Side-chain swaps in a nanobody against an archaeal RidA family protein

The target is a RidA family protein from Archaea: MKKEAVKTGPAPLGLPFSPAVRFGELLFVSGQGPIDKSGKVILGDITTQTKATLENLKRILEAAGSNMDCVLQTTVYLRDLAEYSGMNEAYSSFFHDPKPARTTVQAGNLLFGMKVEVQGIAYVPEKQKQ

The starting nanobody, numbered sequentially and not by an antibody scheme, is: QVQLVESGGGLVQAGGSLRLSCAASGFTFSDYAMGWYRQAPGKQRELVAAIDEAGIAKYADFVEGRFTISRGNAKNTVYLQMNSLSVEDTAVYYCATLRLFGAEFYALYWGQGTQVTVSS

Predicted complex (target, then binder):
């Protein structure tokens, strides 16, 4: 069994990391931030940024044949833990029961104006059905 | 067609200052984040500072407030003001265009570098 880089849409060539990696049924998604389709940080409060970040995670998962209901674990990095409640408010609308396992920590630094970054581990369901 | 040309390097005594410039051509400069990296002999290239399209800057921890990145979009130029230089700052300094993806950024195009040498 070998790990495979997963195509997740138009990704730039020459990245020093894979946007997502599949190994068997497991899917490992690189950390996502609140970045729009043009590669700019979506500036705003923690609620706005968390929603944008989780929409990006959702997009990567769906491109890989997975979805948010297949997420097993998230890791949430906050620039400032004082924004934990605002993050939770936005985050909770993205997951149904049973919710993923989660770690939340304060990062020493995040890029540019990012307040939040989320990394995910998911599984890939065997086949899509209507 | 993309060109990044660094200038302003040289020899400086410890405690001194230098200002690096990077002239860009061949792309819409104002649409890109820009960065300064450095590489000392035998070491990996490391980020020094980055500045996005809106002028928001980030610095490596080792900068400790001594350097300032800025950009002049009208001149298609990015700058690095380096103050309070020490021998540990001796390196080749590279300008790069940056793009954000996921929660990361990466250098898309590089300049050829300018040498900075700090003498004790």
């Amino acid at each position: 069994m070998k790990k495979e880089a997963v195509k997740t849409g138009p990704a730039p060539l020459g990245l020093p990391f894979s946007p997502a990696v599949r190994f068997g049924e497991l899917l490992f998604v690189s950390g996502q931030g609140p970045i729009d389709k043009s590669g700019k940080v979506i500036l705003g409060d923690i609620t706005t940024q968390t929603k944008a970040t989780l929409e990006n995670l959702k997009r990567i998962l769906e491109a890989a044949g997975s979805n948010m209901d297949c997420v097993l674990q998230t890791t949430v990095y906050l620039r400032d833990l004082a924004e934990y409640s605002g993050m939770n408010e936005a985050y909770s609308s993205f997951f149904h029961d049973p919710k993923p396992a989660r770690t939340t920590v304060q990062a020493g630094n995040l890029l540019f104006g990012m307040k939040v970054e989320v990394q995910g581990i998911a599984y890939v369901p065997e086949k899509q059905k209507q | 067609q993309v060109q990044l040309v660094e200038s302003g390097g040289g020899l400086v005594q410890a405690g001194g200052s230098l200002r690096l410039s990077c002239a860009a051509s061949g792309f819409t400069f104002s649409d890109y984040a820009m960065g300064w990296y450095r590489q000392a002999p035998g070491k990996q290239r490391e980020l020094v500072a980055a500045i996005d399209e809106a002028g928001i800057a980030k610095y490596a921890d080792f900068v400790e407030g001594r350097f300032t990145i800025s950009r002049g979009n009208a001149k298609n130029t990015v700058y690095l003001q380096m103050n309070s230089l020490s021998v540990e700052d001796t390196a080749v300094y590279y300008c790069a265009t940056l793009r954000l993806f996921g929660a990361e950024f990466y250098a898309l195009y590089w300049g050829q570098g300018t040498q900075v040498t700090v003498s004790s």

All structures and effects on binding described here are computed, not measured.

What does A103D in the binder's CDR3 do? Predicted affinity decreases relative to the reference, the best design so far, which is presently the start. A103 lies against target Q32 and E117 and forms a backbone hydrogen bond with target G31. The aspartate design cannot be placed reliably, plausibly because its carboxylate would repel E117.

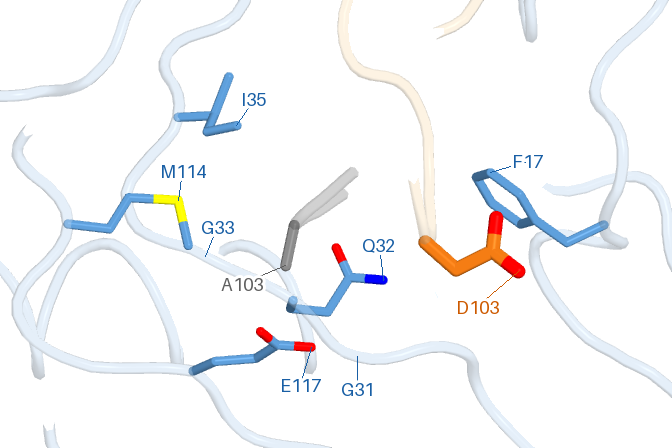
A103D laid onto the earlier pose, with the old side chain gray, the new one orange and target residues, including G31, Q32 and E117, blue. These views use one predicted model apiece and draw its polar contacts as dashes; the text follows the consensus of the predictions, so the two can differ.

How does G102L, next door in CDR3, fare? It underperforms the reference in silico. The binder's G102 hydrogen bonds to target G33, backbone to backbone, whereas the leucine design has no dependable pose. Such a close approach probably leaves little room for a side chain.

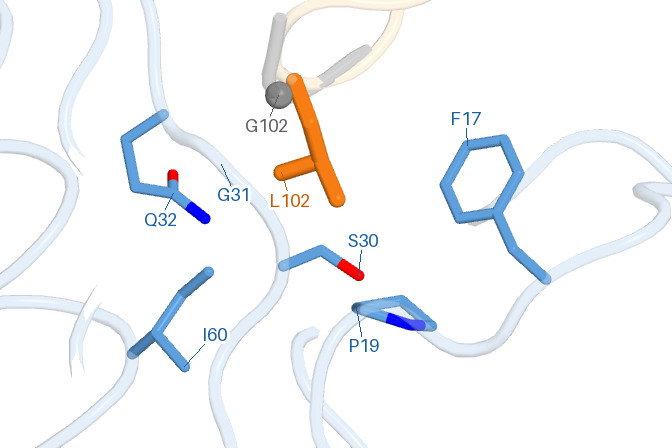
G102L with target F17, P19, G31 and Q32.

What follows from E104T in CDR3? By the model, this design is less likely to bind than the reference. E104 rests on target F17, which the shorter, branched threonine may struggle to reach, though the new complex is too uncertain to confirm this.

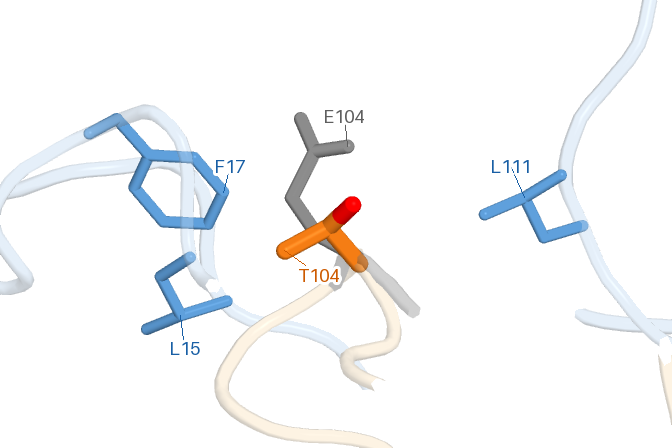
E104T with target L15, F17 and L111.

What if G102F puts an aromatic ring in CDR3? The design scores below the reference. No trustworthy arrangement emerges, and the likely reason is again bulk: a ring could hold the loop too far away to keep glycine's backbone bond to target G33.

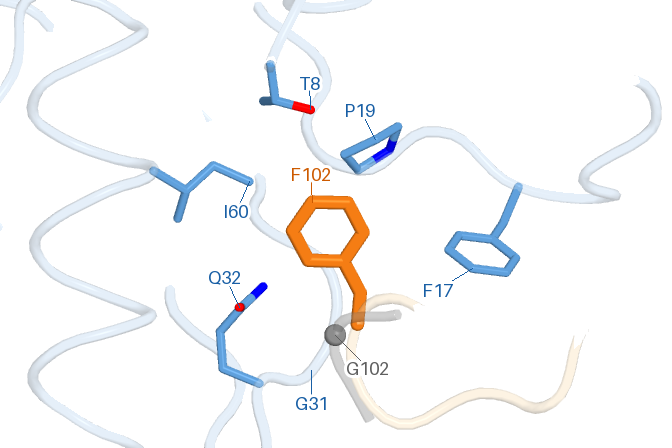
G102F with target T8, F17, P19 and I60.

Turning to CDR2, what is the effect of D52S? Predicted affinity increases, and this design becomes the reference. Both aspartate and serine touch target F112, but with serine the binder's A33 in CDR1 meets that ring too. A small, neutral residue presumably lets F112 settle in without the cost of stripping water from a charge.

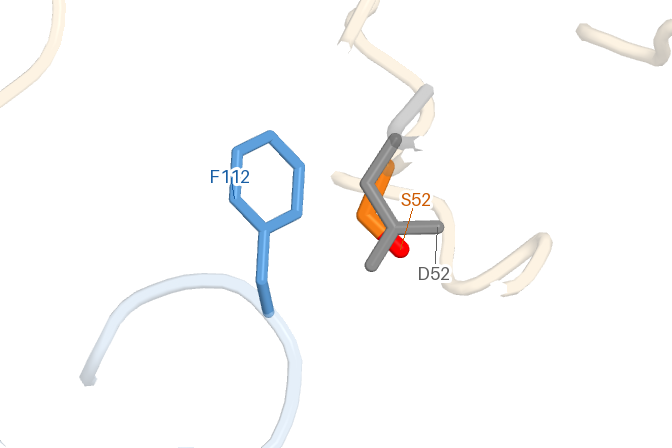
D52S beside target F112.

With S52 in place, how does Y106L in CDR3 compare? Its predicted affinity is lower. Tyrosine spans target G14 and L15, while leucine touches only L15. Reduced coverage of this target loop may account for the drop.

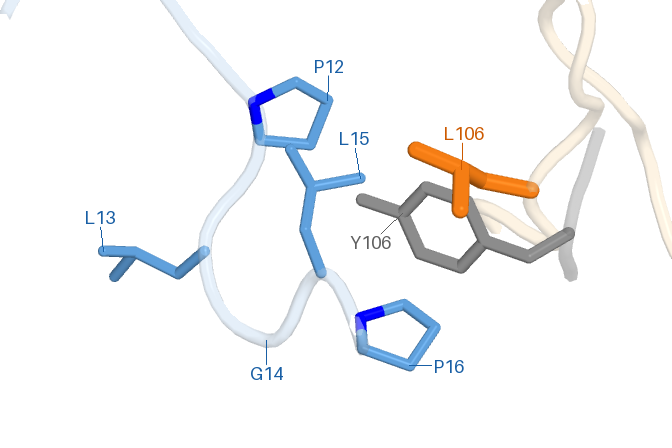
Y106L with target P12, G14 and L15.

What comes of A54S/L100W/F101Y, spread over CDR2 and CDR3? The design scores far below the reference. Beforehand, A54 only grazes target L43, L100 sits against target I35 and F112, and F101 nestles among target L15, F17 and P19. Afterward, the binder's placement is unresolved. Extra bulk at 100 or a hydroxyl at 101 could disturb these nonpolar contacts, but the swaps cannot be judged separately.

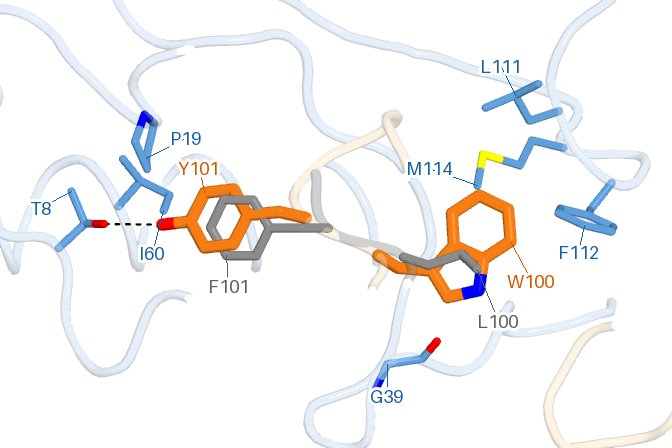
L100W/F101Y with target P19, I60, F112 and M114.

How does a flexible, charged side chain do in G102R? Predicted affinity decreases sharply. Glycine's backbone bond to target G33 gives way to an uncertain complex. Leucine, phenylalanine and arginine differ widely in chemistry, so their shared trouble at this position is probably size.

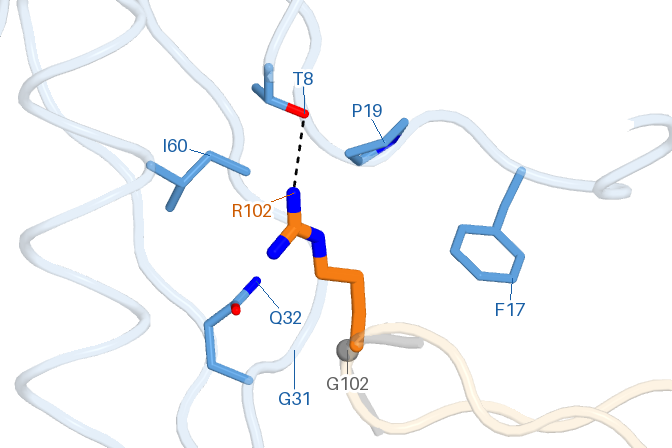
G102R with target F17, P19, Q32 and I60.

What happens with I56Q/F101M/G102L? It underperforms the reference by a wide margin in silico. In the reference, CDR2's I56 contacts target L43 and F112, F101 meets target L15, F17 and P19, and G102 bonds to target G33. The new design has no credible pose to compare. G102L is unfavorable alone and may contribute, but the shares of the polar glutamine and the flexible methionine are unknown.

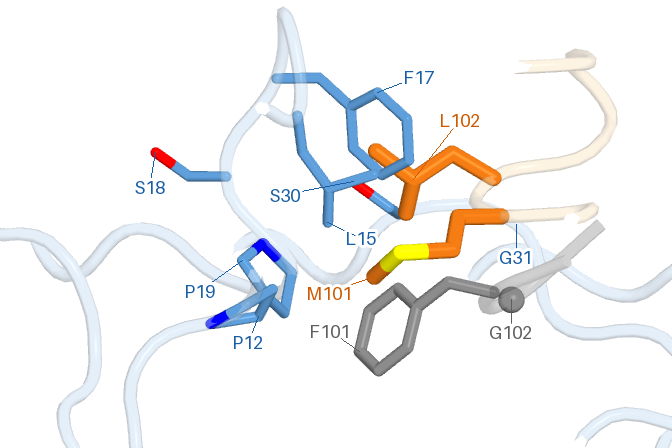
F101M/G102L laid onto the earlier pose, with target L15, F17, P19 and G31.

Where does S52Y in CDR2 stand? Its predicted affinity is much lower than the reference's. Serine fits against target F112, while tyrosine leaves the binder without a well-defined position. Together with the aspartate comparison, this suggests that the space beside F112 suits something both small and uncharged.

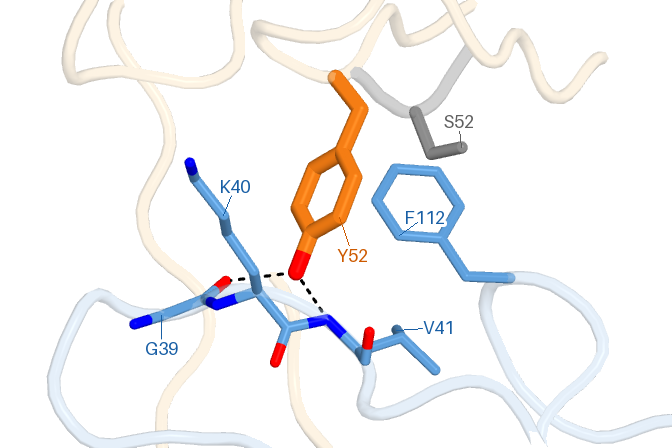
S52Y with target G39, K40, V41 and F112.

What about Y106R in CDR3? The design is far less likely to bind, by the model. Tyrosine lies along target G14 and L15, and arginine's contacts cannot be assigned with confidence. A charged group is probably a poor partner for this largely nonpolar stretch.

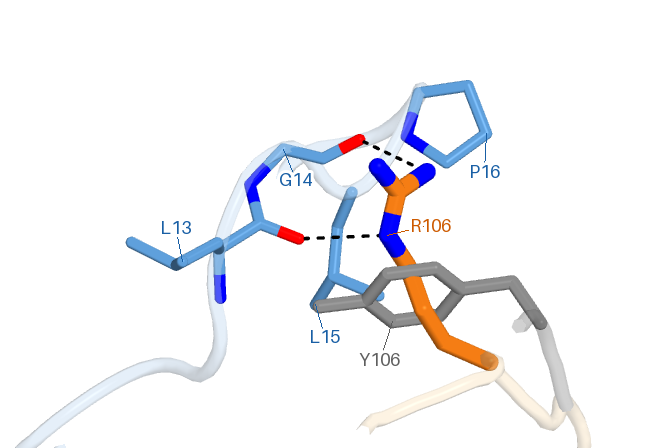
Y106R with target L13, G14, L15 and P16.

What does K58N in CDR2 change? Predicted affinity increases greatly, making D52S/K58N the reference. Lysine simply leans on target L111. Asparagine keeps that contact, adds target F112, and hydrogen bonds to the backbone of target L110 and F112. Its short amide seems well placed to fasten this loop. Elsewhere, binder I56 reaches target G113, and binder E104 comes near the like-charged target E117, a possible cost that appears to be outweighed.

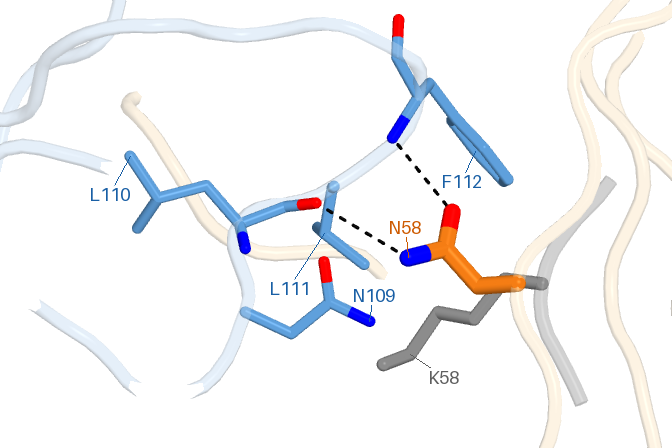
K58N with target N109, L110, L111 and F112.

How does the CDR2 combination E53Q/I56N/N58D perform? It scores below the reference. Q53 stays against target K40 and adds a hydrogen bond to the backbone of target G39. N56 keeps target F112 but loses isoleucine's contacts with L43 and G113. D58 retains the packing and backbone bond with target F112 and gains a bond to target N109, while giving up the L110 bond and the L111 contact. Lost nonpolar contact may outweigh the new bonds, although no single swap is isolated.

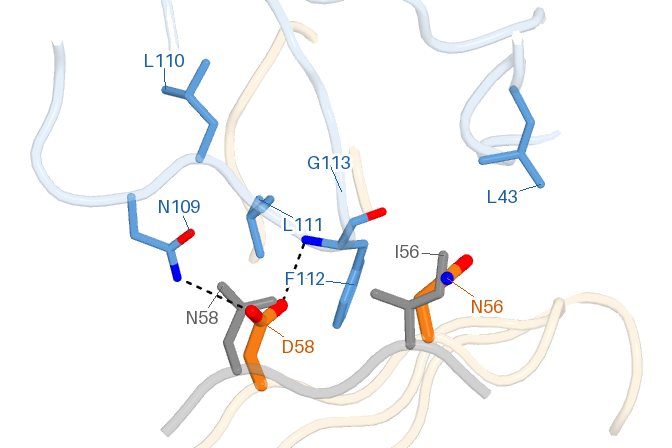
I56N/N58D with target L43, N109, L111 and F112.

What results from A50Y in CDR2? Predicted affinity is far lower than the reference's. Alanine touches target F112, and tyrosine touches both L111 and F112, with binder F105 now reaching F112 as well. However, binder N58 loses its bonds to the backbone of target L110 and F112, along with its packing against F112. The large ring apparently displaces the target loop from N58, and the added packing does not compensate.

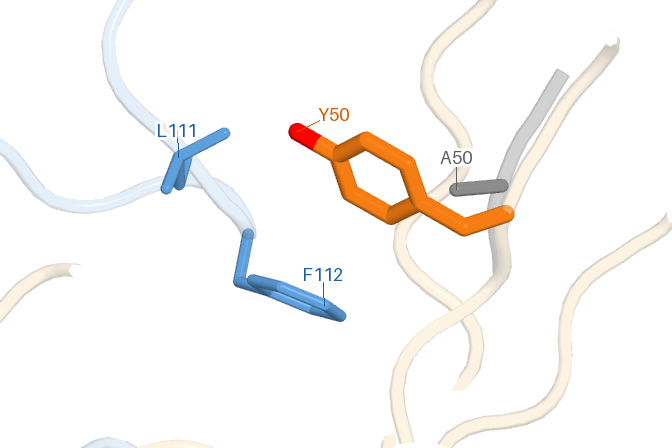
A50Y with target L111 and F112.

How does N58D/F101W/F105L, across CDR2 and CDR3, turn out? It outperforms the reference in silico and takes its place, with S52 retained. D58 keeps the contact with target L111 and the backbone bond to F112, trades the L110 bond for one to N109, and no longer packs against F112. The larger W101 holds on to target P12, F17 and P19, leaving A11 and L15 and reaching I60 in a helix. L105 touches target F112 as well as L111.

Nearby, binder R99 gains a hydrogen bond to the backbone of target S38, binder A103 shifts from target Q32 to M114, and binder I56 leaves target G113. Better filling of nonpolar surfaces is a reasonable explanation, but the credit belongs to the combination. N58D occurs in both a losing and a winning design, so its own effect is unsettled.

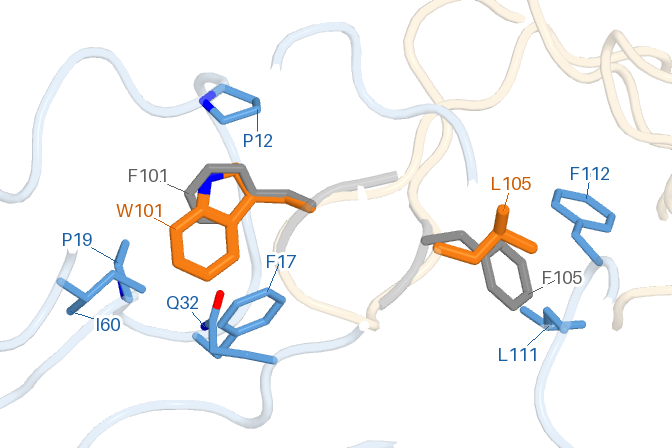
F101W/F105L with target P12, F17, P19, I60, L111 and F112.

On this background, what does Y106I in CDR3 do? Predicted affinity is about unchanged, so the reference keeps tyrosine. Isoleucine preserves the contacts with target P12 and L15 and adds F17, while binder L108 reaches target P12. Binder A103 moves from target M114 back to Q32, R99 loses its bond to target S38, and W101 loses target I60. The gains and losses seem to cancel, suggesting that position 106 need not be aromatic if it covers the loop.

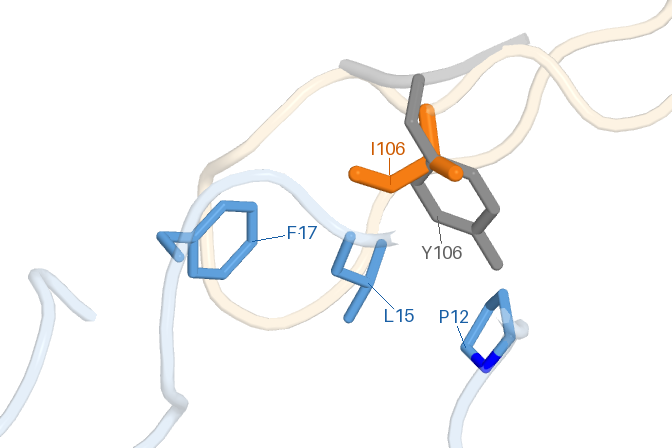
Y106I with target P12, L15 and F17.

What is the effect of I56T in CDR2? The design scores below the reference. Isoleucine bridges target L43 and F112, whereas the smaller, more polar threonine reaches only F112. Binder A103 also exchanges target M114 for Q32, but the broken nonpolar bridge is the more direct candidate for the loss.

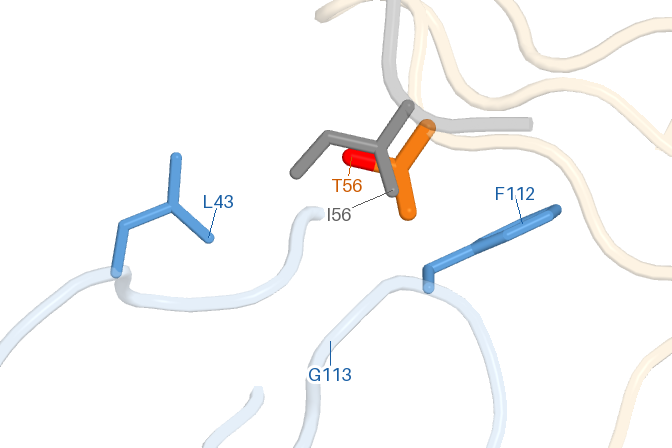
I56T with target L43, F112 and G113.

The best design overall carries D52S/K58D/F101W/F105L relative to the start, and its predicted affinity is far higher: QVQLVESGGGLVQAGGSLRLSCAASGFTFSDYAMGWYRQAPGKQRELVAAISEAGIADYADFVEGRFTISRGNAKNTVYLQMNSLSVEDTAVYYCATLRLWGAELYALYWGQGTQVTVSS

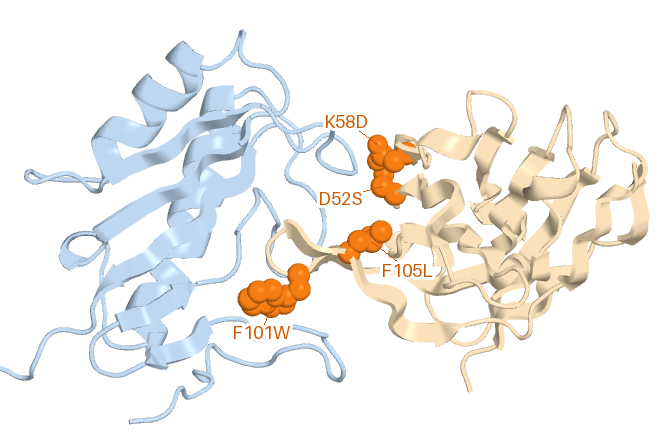
The final complex, with the target pale blue, the binder pale orange and the side chains that differ from the start as orange spheres.

Against this target, the predictions favor a binder that surrounds target F112 without crowding it. That means small, neutral residues at binder positions 33, 50 and 52, a nonpolar residue at 56 long enough to reach target L43, and a short polar residue at 58 that hydrogen bonds to the target loop from N109 to F112. Binder L100 and L105 complete the enclosure in the best design.

In CDR3, the predictions favor keeping G102 and A103, whose backbones pair with target G33 and G31. The best design sets a large aromatic at 101 against target P12, F17, P19 and I60. Glutamate is preferred to threonine at 104, and either tyrosine or isoleucine at 106 covers target P12 and L15. The computed results argue against bulk at binder positions 50, 52 and 102, aspartate at 52 or 103, a small polar residue at 56, and leucine or arginine at 106.